A binder for this site on acylphosphatase faces a mixed chemical problem. It must pair with exposed loop backbone, cover proline and tyrosine rings, and accommodate several positively charged arginines, all within one patch.

Target sequence: MNKRIEAIIHGRVQGVAFRYYTDKQARLLGLCGWVANRPDGTVRVVAEGPEPNLRKFAEWLHQGPPAARVDFVDLNWLDATGEFRDFTIRG

Starting antibody Fv: VH: QVQLVQSGAEVKKPGASVKVSCKASGYTFIDNIMNWVRQAPGQGLEWMGDIALIDSDTQYDKKFQGRVTMTRDTSISTAYMELSRLRSDDTAVYYCARANLLDRPDSSMDVWGQGTTVTVSS VL: DIQMTQSPSFLSASVGDRVTITCRASQGISKDLAWYQQKPEKAPKRLIYAASKLQSGVPSRFSGSGSGTEFTLTISSLQPEDFATYYCQQVKGKYFTFGQGTKLEIK

Backbone model:
Amino acid sequence: MNKRIEAIIHGRVQGVAFRYYTDKQARLLGLCGWVANRPDGTVRVVAEGPEPNLRKFAEWLHQGPPAARVDFVDLNWLDATGEFRDFTIRG
Amino acid sequence: QVQLVQSGAEVKKPGASVKVSCKASGYTFIDNIMNWVRQAPGQGLEWMGDIALIDSDTQYDKKFQGRVTMTRDTSISTAYMELSRLRSDDTAVYYCARANLLDRPDSSMDVWGQGTTVTVSS
Amino acid sequence: DIQMTQSPSFLSASVGDRVTITCRASQGISKDLAWYQQKPEKAPKRLIYAASKLQSGVPSRFSGSGSGTEFTLTISSLQPEDFATYYCQQVKGKYFTFGQGTKLEIK
């Protein structure tokens, strides 16, 4: 069954290609949604797909790409909306 | 292995912009983060921000937010820093300095350019 | 934002001396600290990264230690070419910050 996660990622997470590697991970896991840098220095991620794949994705978000330092992930689980057809990098 | 060669000295008037280039000669340009650091005459080092060269992901220090733009051109292995609305206190030597994008936990700068002197005077 | 404070700001020493420069962070930075040497009119050169790892090509008389908020750079036997300004830098936070520098001069 498809689920949804919404995450706000805190730490040294901009300037480290976080969005680039998030997109790669989401595509490898067959997930749809988006990732964006926020003006407050956080990264926001919304992803939908099979719950087991979302668990792997959430685990990766706590690590981040090699140059990142993830201090904490504000993560919420929701029912999938089915609104996405692809994974995209927003702003 | 990696060498960073910066553009030459610039003299600017207040209100103008300056764009400094930093050409890398090295095998893996996109596997790096380019930092920009400046040093006013007789002063210490001041980090301005960085850019991940693979995707242009940037982080600017608050002091420069809204005035600095960091870019790159992967076809010529060159990073750029543009600082707008220059003031006399922007007079400094500006350095590019790289960090490896792939290394954990090291984000410090192992290779530095020679520096570019920017003088802002009326 | 993480502030870095070096001490001393100025140090006068003789060739052969053991010198220690300290750097204090305003909050914990784990081992995310580097040390740089800068000679007049030259770019900085990295000496130490990850608090204690010696950069390739840097003499073994240089060493770094510390974790959390307190860090030291030690030169075990000062050489004529070591007279320079030394900077610490934290690379833990959102914004990287340098210490104000320590100028090491010949006595």

None of these binders was made or assayed; their structures and binding outcomes are all computed. Residues are numbered sequentially along each chain, and each candidate is built from and compared with the incumbent, the best design so far.

What happens with heavy-chain D57I and light-chain F96L?

Prediction: The modelled interface deteriorates sharply. Heavy-chain D57 hydrogen-bonds to the backbone of target G15, V16 and A17 and to target N37, and forms a salt bridge with target R19. Light-chain F96 rests against target R12. The candidate cannot be placed reliably. Isoleucine cannot replace the aspartate's polar bonds, a likely cause, though the two mutations are not separated.

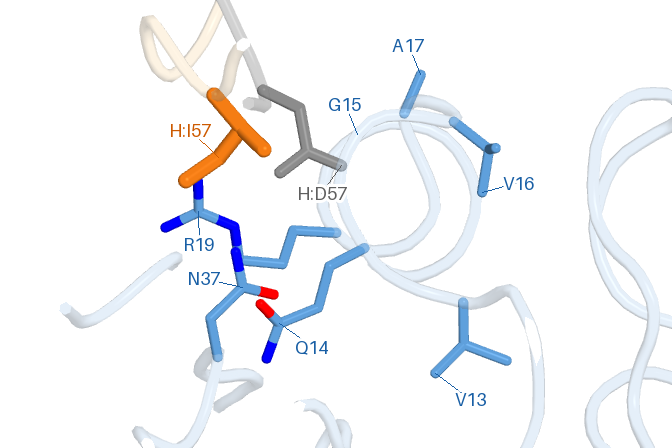
Heavy-chain D57I, old side chain gray and new orange, with target residues including G15, V16, A17, R19 and N37 in blue. Dashes in these pictures mark polar contacts in a single prediction; the text goes by what most predictions agree on, which may be fewer bonds.

How does heavy-chain D57W/R104M fare?

Prediction: The modelled interface deteriorates greatly, leaving no dependable pose. Heavy-chain R104 had hydrogen-bonded to the backbone of target G64 and P65 and lain against P66. Methionine lacks its donors, while tryptophan puts a bulky ring where a carboxylate met the target loop, so two polar anchors are probably lost together.

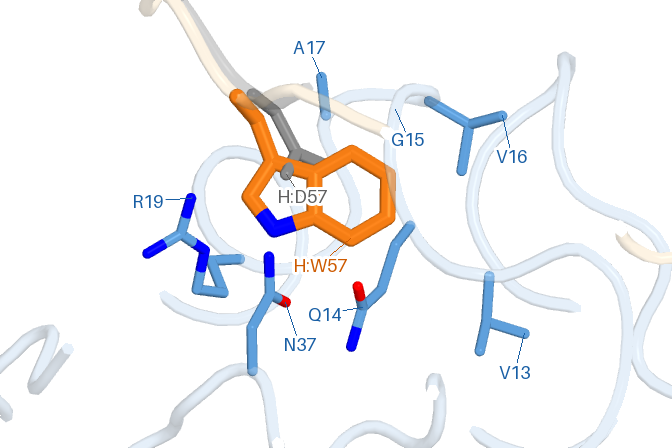
Heavy-chain D57W, overlaid on the earlier pose, with target V13 to A17, R19 and N37.

What about heavy-chain D57N/S107L?

Prediction: There is a large deterioration in the modelled interface, and the binder's placement is uncertain. Heavy-chain S107 only grazed target R69. Asparagine keeps aspartate's size but loses its charge and one acceptor oxygen, suggesting that shape alone does not satisfy the target loop and R19. The leucine may also contribute.

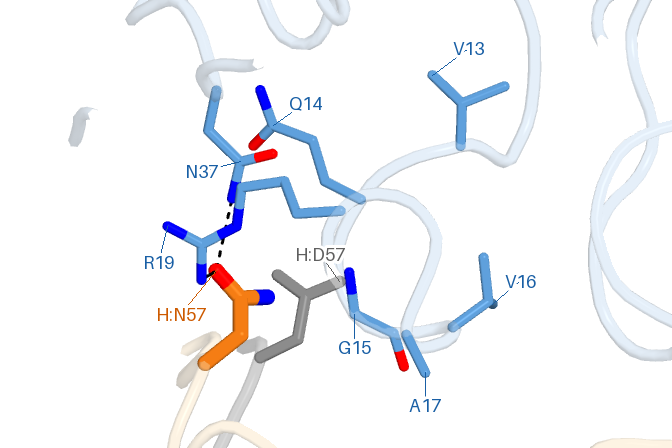
Heavy-chain D57N with target V13 to A17, R19 and N37.

What follows from heavy-chain D103S with light-chain D32R?

Prediction: The modelled interface improves, and this candidate becomes the incumbent. Heavy-chain residue 103 brushes target P66 before and after. Light-chain D32 formed a salt bridge with target R69, whereas the new arginine packs against it despite their like charges. Arginines can stack, which may offset the repulsion, but neither mutation can be credited alone.

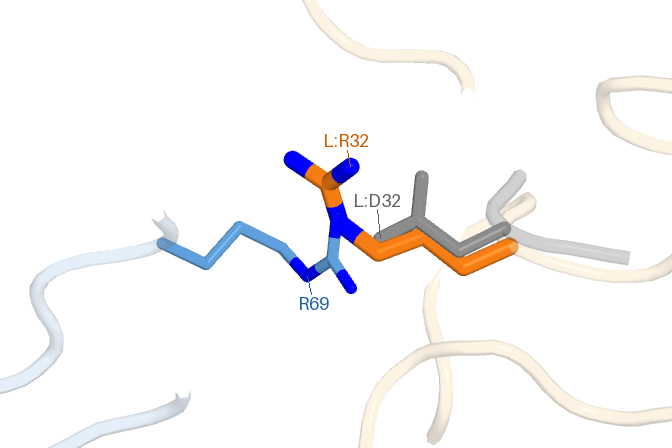
Light-chain D32R with target R69.

What do heavy-chain R104W and light-chain F96L do?

Prediction: The modelled interface deteriorates. Tryptophan still meets target P66 but loses the arginine's contact with target Q63 and its backbone hydrogen bonds. Leucine keeps the contact with target R12, and light-chain K94 gains a backbone hydrogen bond to that residue. The missing arginine bonds seem the likelier cost.

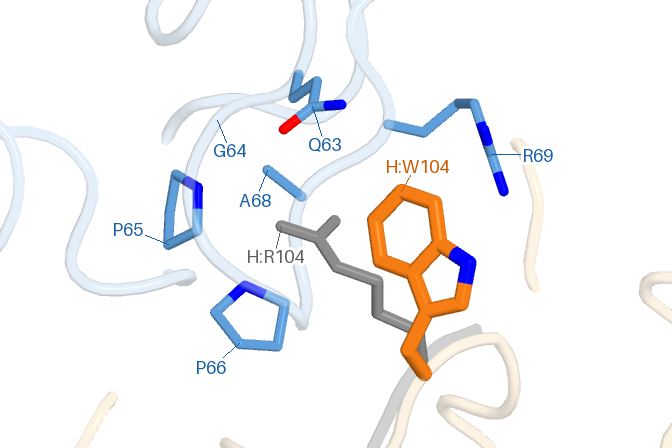
Heavy-chain R104W with target Q63 to P66, A68 and R69.

How does heavy-chain D57I fare alongside light-chain G93Q?

Prediction: The modelled interface deteriorates severely, with no trustworthy pose. Light-chain G93 had only marginal contact with target R12. A second setback with this isoleucine points toward the lost polar network of heavy-chain D57, although replacing a glycine could also strain its loop.

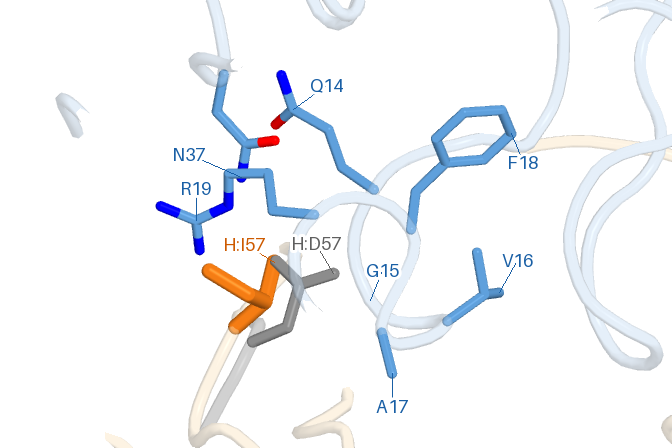
Heavy-chain D57I, overlaid on the earlier pose, with target Q14 to R19 and N37.

What comes of heavy-chain Q59E/R104N?

Prediction: With this pair, the modelled interface deteriorates. Glutamine packed against target Q14, but glutamate merely skims target R12, Q14 and G15. Asparagine holds no lasting contact in this model, leaving the arginine's bonds unreplaced. Either loss could matter.

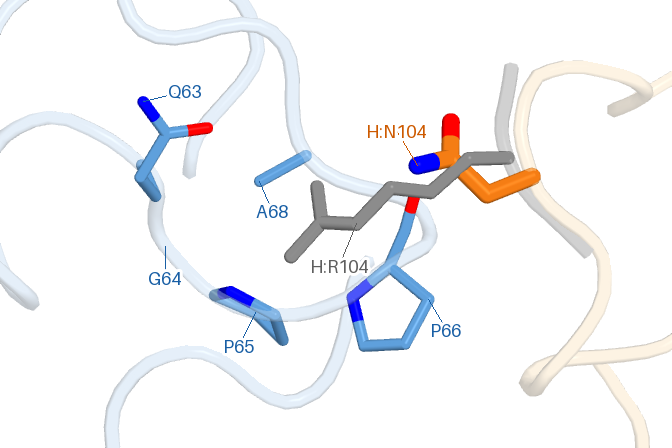
Heavy-chain R104N with target Q63 to P66 and A68.

And heavy-chain A52Y/R104M?

Prediction: The modelled interface deteriorates steeply, and no reliable pose emerges. Heavy-chain A52 sits against target V16 and A17, where tyrosine may be too large. Methionine also removes the side-chain donors that reached target G64 and P65.

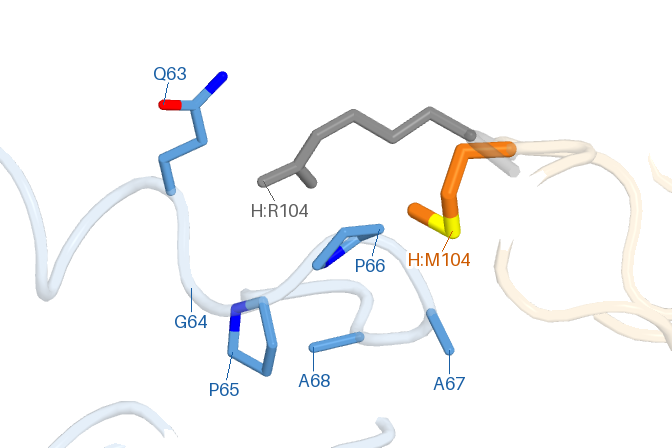
Heavy-chain R104M, overlaid on the earlier pose, with target Q63 to A68.

What is the effect of heavy-chain D55V/R104N?

Prediction: A large deterioration of the modelled interface follows. Heavy-chain D55 lay against target A17 and Y20; valine puts a branched, nonpolar group there while the arginine anchor is also removed. The new pose is too uncertain to apportion the damage.

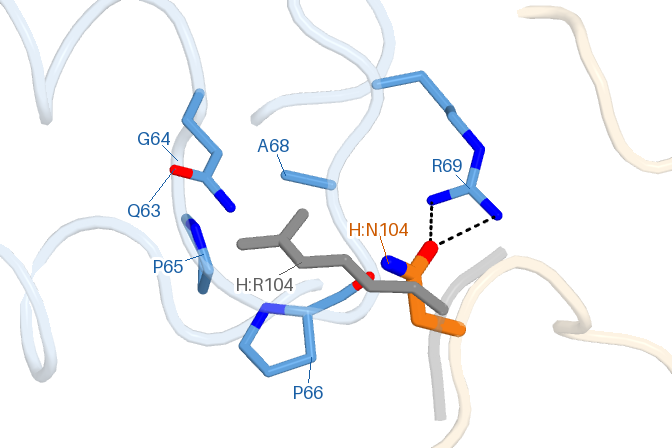
Heavy-chain R104N with target Q63 to P66, A68 and R69.

What does heavy-chain L101V do alone?

Prediction: The modelled interface deteriorates sharply. Leucine covered target V16 and A17, whereas valine touches target A67 instead. Light-chain K94 also loses its hydrogen bond to the backbone of target D40. Both side chains are hydrophobic, so leucine's reach and shape appear to matter.

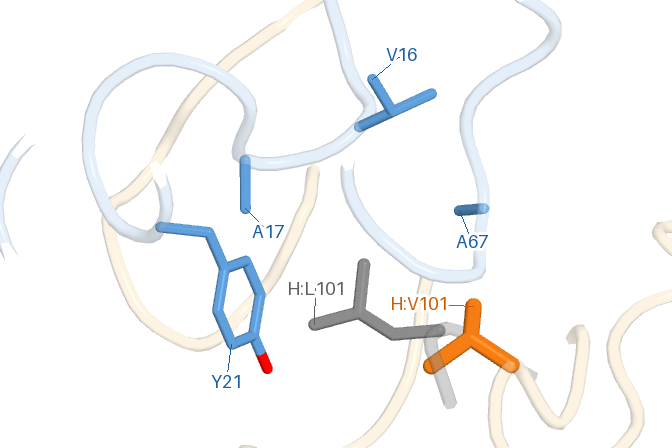
Heavy-chain L101V with target V16, A17, Y21 and A67.

How about heavy-chain R104Y with light-chain G93Y?

Prediction: The modelled interface deteriorates greatly, and the binder has no well-defined position. Tyrosine probably cannot reproduce arginine's bonds to target G64 and P65, and a ring replacing the light-chain glycine may crowd target R12.

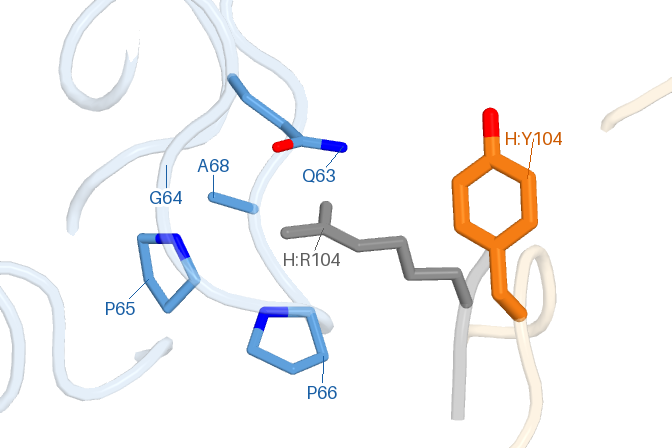
Heavy-chain R104Y, overlaid on the earlier pose, with target Q63 to P66 and A68.

What happens with heavy-chain I54L and light-chain K94Q?

Prediction: The modelled interface improves, and both mutations join the incumbent. Isoleucine touched target Y20, while leucine reaches both Y20 and Y21. Glutamine gives up the lysine's bond to the backbone of target D40 and only brushes target R12, D40 and G41. Broader aromatic contact plausibly helps, as might less positive charge near target R12.

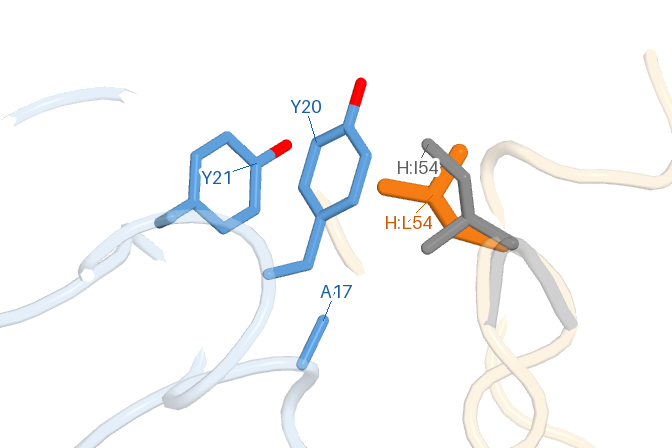
Heavy-chain I54L with target A17, Y20 and Y21.

How does heavy-chain R104V fare?

Prediction: Here the modelled interface deteriorates. In the incumbent, arginine lies against target Q63 and P66 and bonds to the backbone of target G64, P65, P66 and A68. Valine scarcely reaches P66. This single mutation supports the inference that a long hydrogen-bond donor suits the loop.

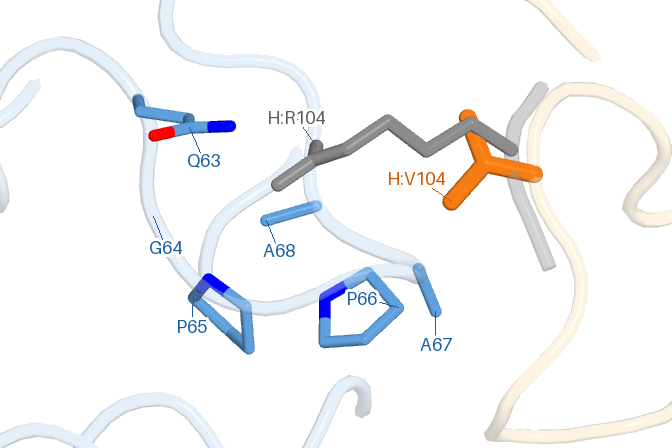
Heavy-chain R104V with target Q63 to A68.

What about heavy-chain P105I?

Prediction: The modelled interface improves greatly, giving a new incumbent. Neither side chain makes steady target contact, so direct contacts do not explain the gain. Light-chain R32 no longer holds its charge close to target R69; perhaps removing the proline lets the neighbouring loops settle differently.

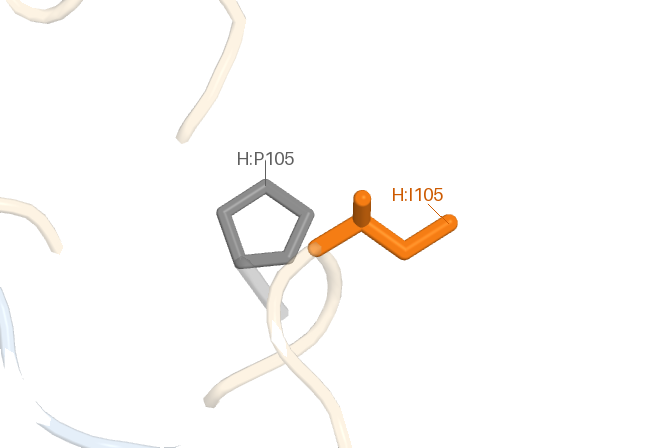
Heavy-chain P105I, with no target residue near enough to draw.

What results from heavy-chain S103G?

Prediction: The modelled interface deteriorates severely. Both residues only graze target P66 and A67, and light-chain R32 gains packing against target R69. These contacts leave the drop unexplained, though glycine may make the loop too flexible.

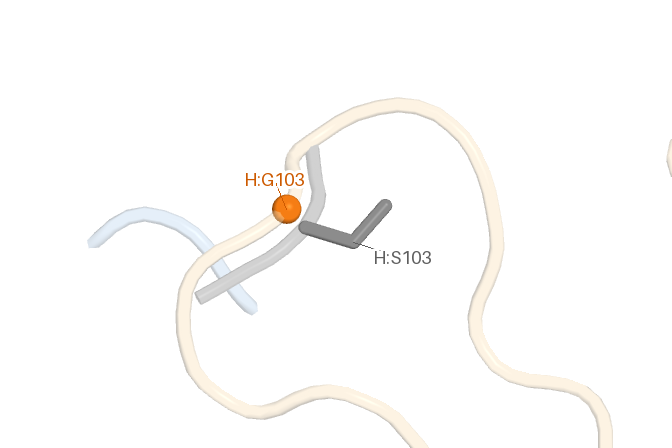
Heavy-chain S103G, with no target residue near enough to draw.

What do heavy-chain L54M and light-chain F96A bring?

Prediction: They make the modelled interface deteriorate. Methionine keeps target Y20 but loses Y21, and alanine drops the contact with target R12. Light-chain K92, which in the incumbent packs against target R69 and forms a backbone hydrogen bond with it, loses both contacts as light-chain R32 moves in. Reduced packing at either mutated position could be responsible.

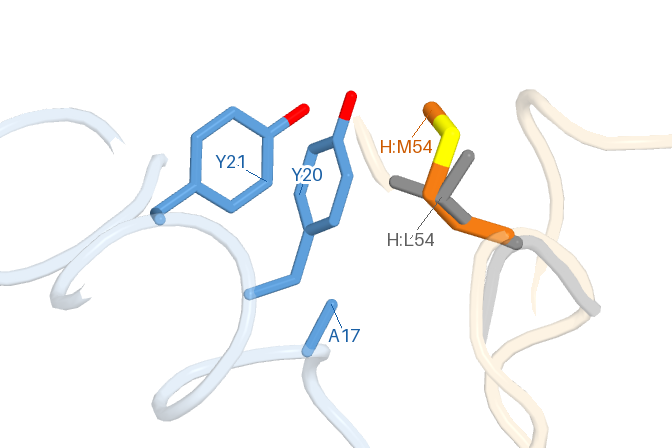
Heavy-chain L54M with target A17, Y20 and Y21.

How does heavy-chain D50L/R104N fare?

Prediction: The modelled interface deteriorates. Leucine trades a salt bridge with target R12 for contact with target G15. Asparagine loses the arginine's bonds to target G64 and P65, but touches target A67 and A68, bonds to the A68 backbone, and pairs its own backbone with that of target P66. Heavy-chain A52 leaves target V16 and A17, and light-chain R32 again nears target R69. The new contacts apparently fail to compensate.

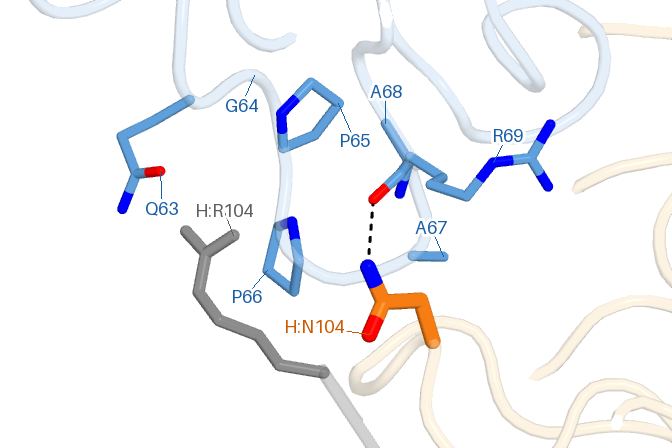
Heavy-chain R104N with target Q63 to R69.

The best design carries heavy-chain I54L/D103S/P105I and light-chain D32R/K94Q. Its modelled interface is greatly improved over the start and is predicted with confidence.

Final sequence: VH: QVQLVQSGAEVKKPGASVKVSCKASGYTFIDNIMNWVRQAPGQGLEWMGDIALLDSDTQYDKKFQGRVTMTRDTSISTAYMELSRLRSDDTAVYYCARANLLSRIDSSMDVWGQGTTVTVSS VL: DIQMTQSPSFLSASVGDRVTITCRASQGISKRLAWYQQKPEKAPKRLIYAASKLQSGVPSRFSGSGSGTEFTLTISSLQPEDFATYYCQQVKGQYFTFGQGTKLEIK

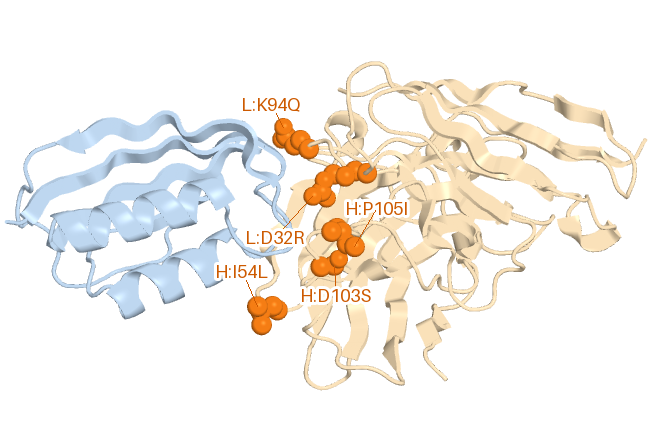
The final complex, target pale blue and binder pale orange, with side chains that differ from the start as orange spheres.

Against this target, the predictions favor two polar anchors: aspartate at heavy-chain 57, facing the target G15 to A17 backbone, R19 and N37, and arginine at heavy-chain 104, reaching the target G64 and P65 backbone. Every candidate replacing either fares worse, although the aspartate is never changed alone.

Around them, the models favor leucine at heavy-chain 101 against target V16 and A17. Paired mutations suggest, less firmly, a small heavy-chain A52 beside it, heavy-chain L54 across target Y20 and Y21, and both acidic heavy-chain D50 and hydrophobic light-chain F96 at target R12. Residues with little contact matter too, with isoleucine preferred to proline at heavy-chain 105 and serine to glycine at 103. For predicted binding, avoid removing the anchors' charged, hydrogen-bonding groups, shortening heavy-chain L101, or adding bulky rings against the target G15 to A17 loop.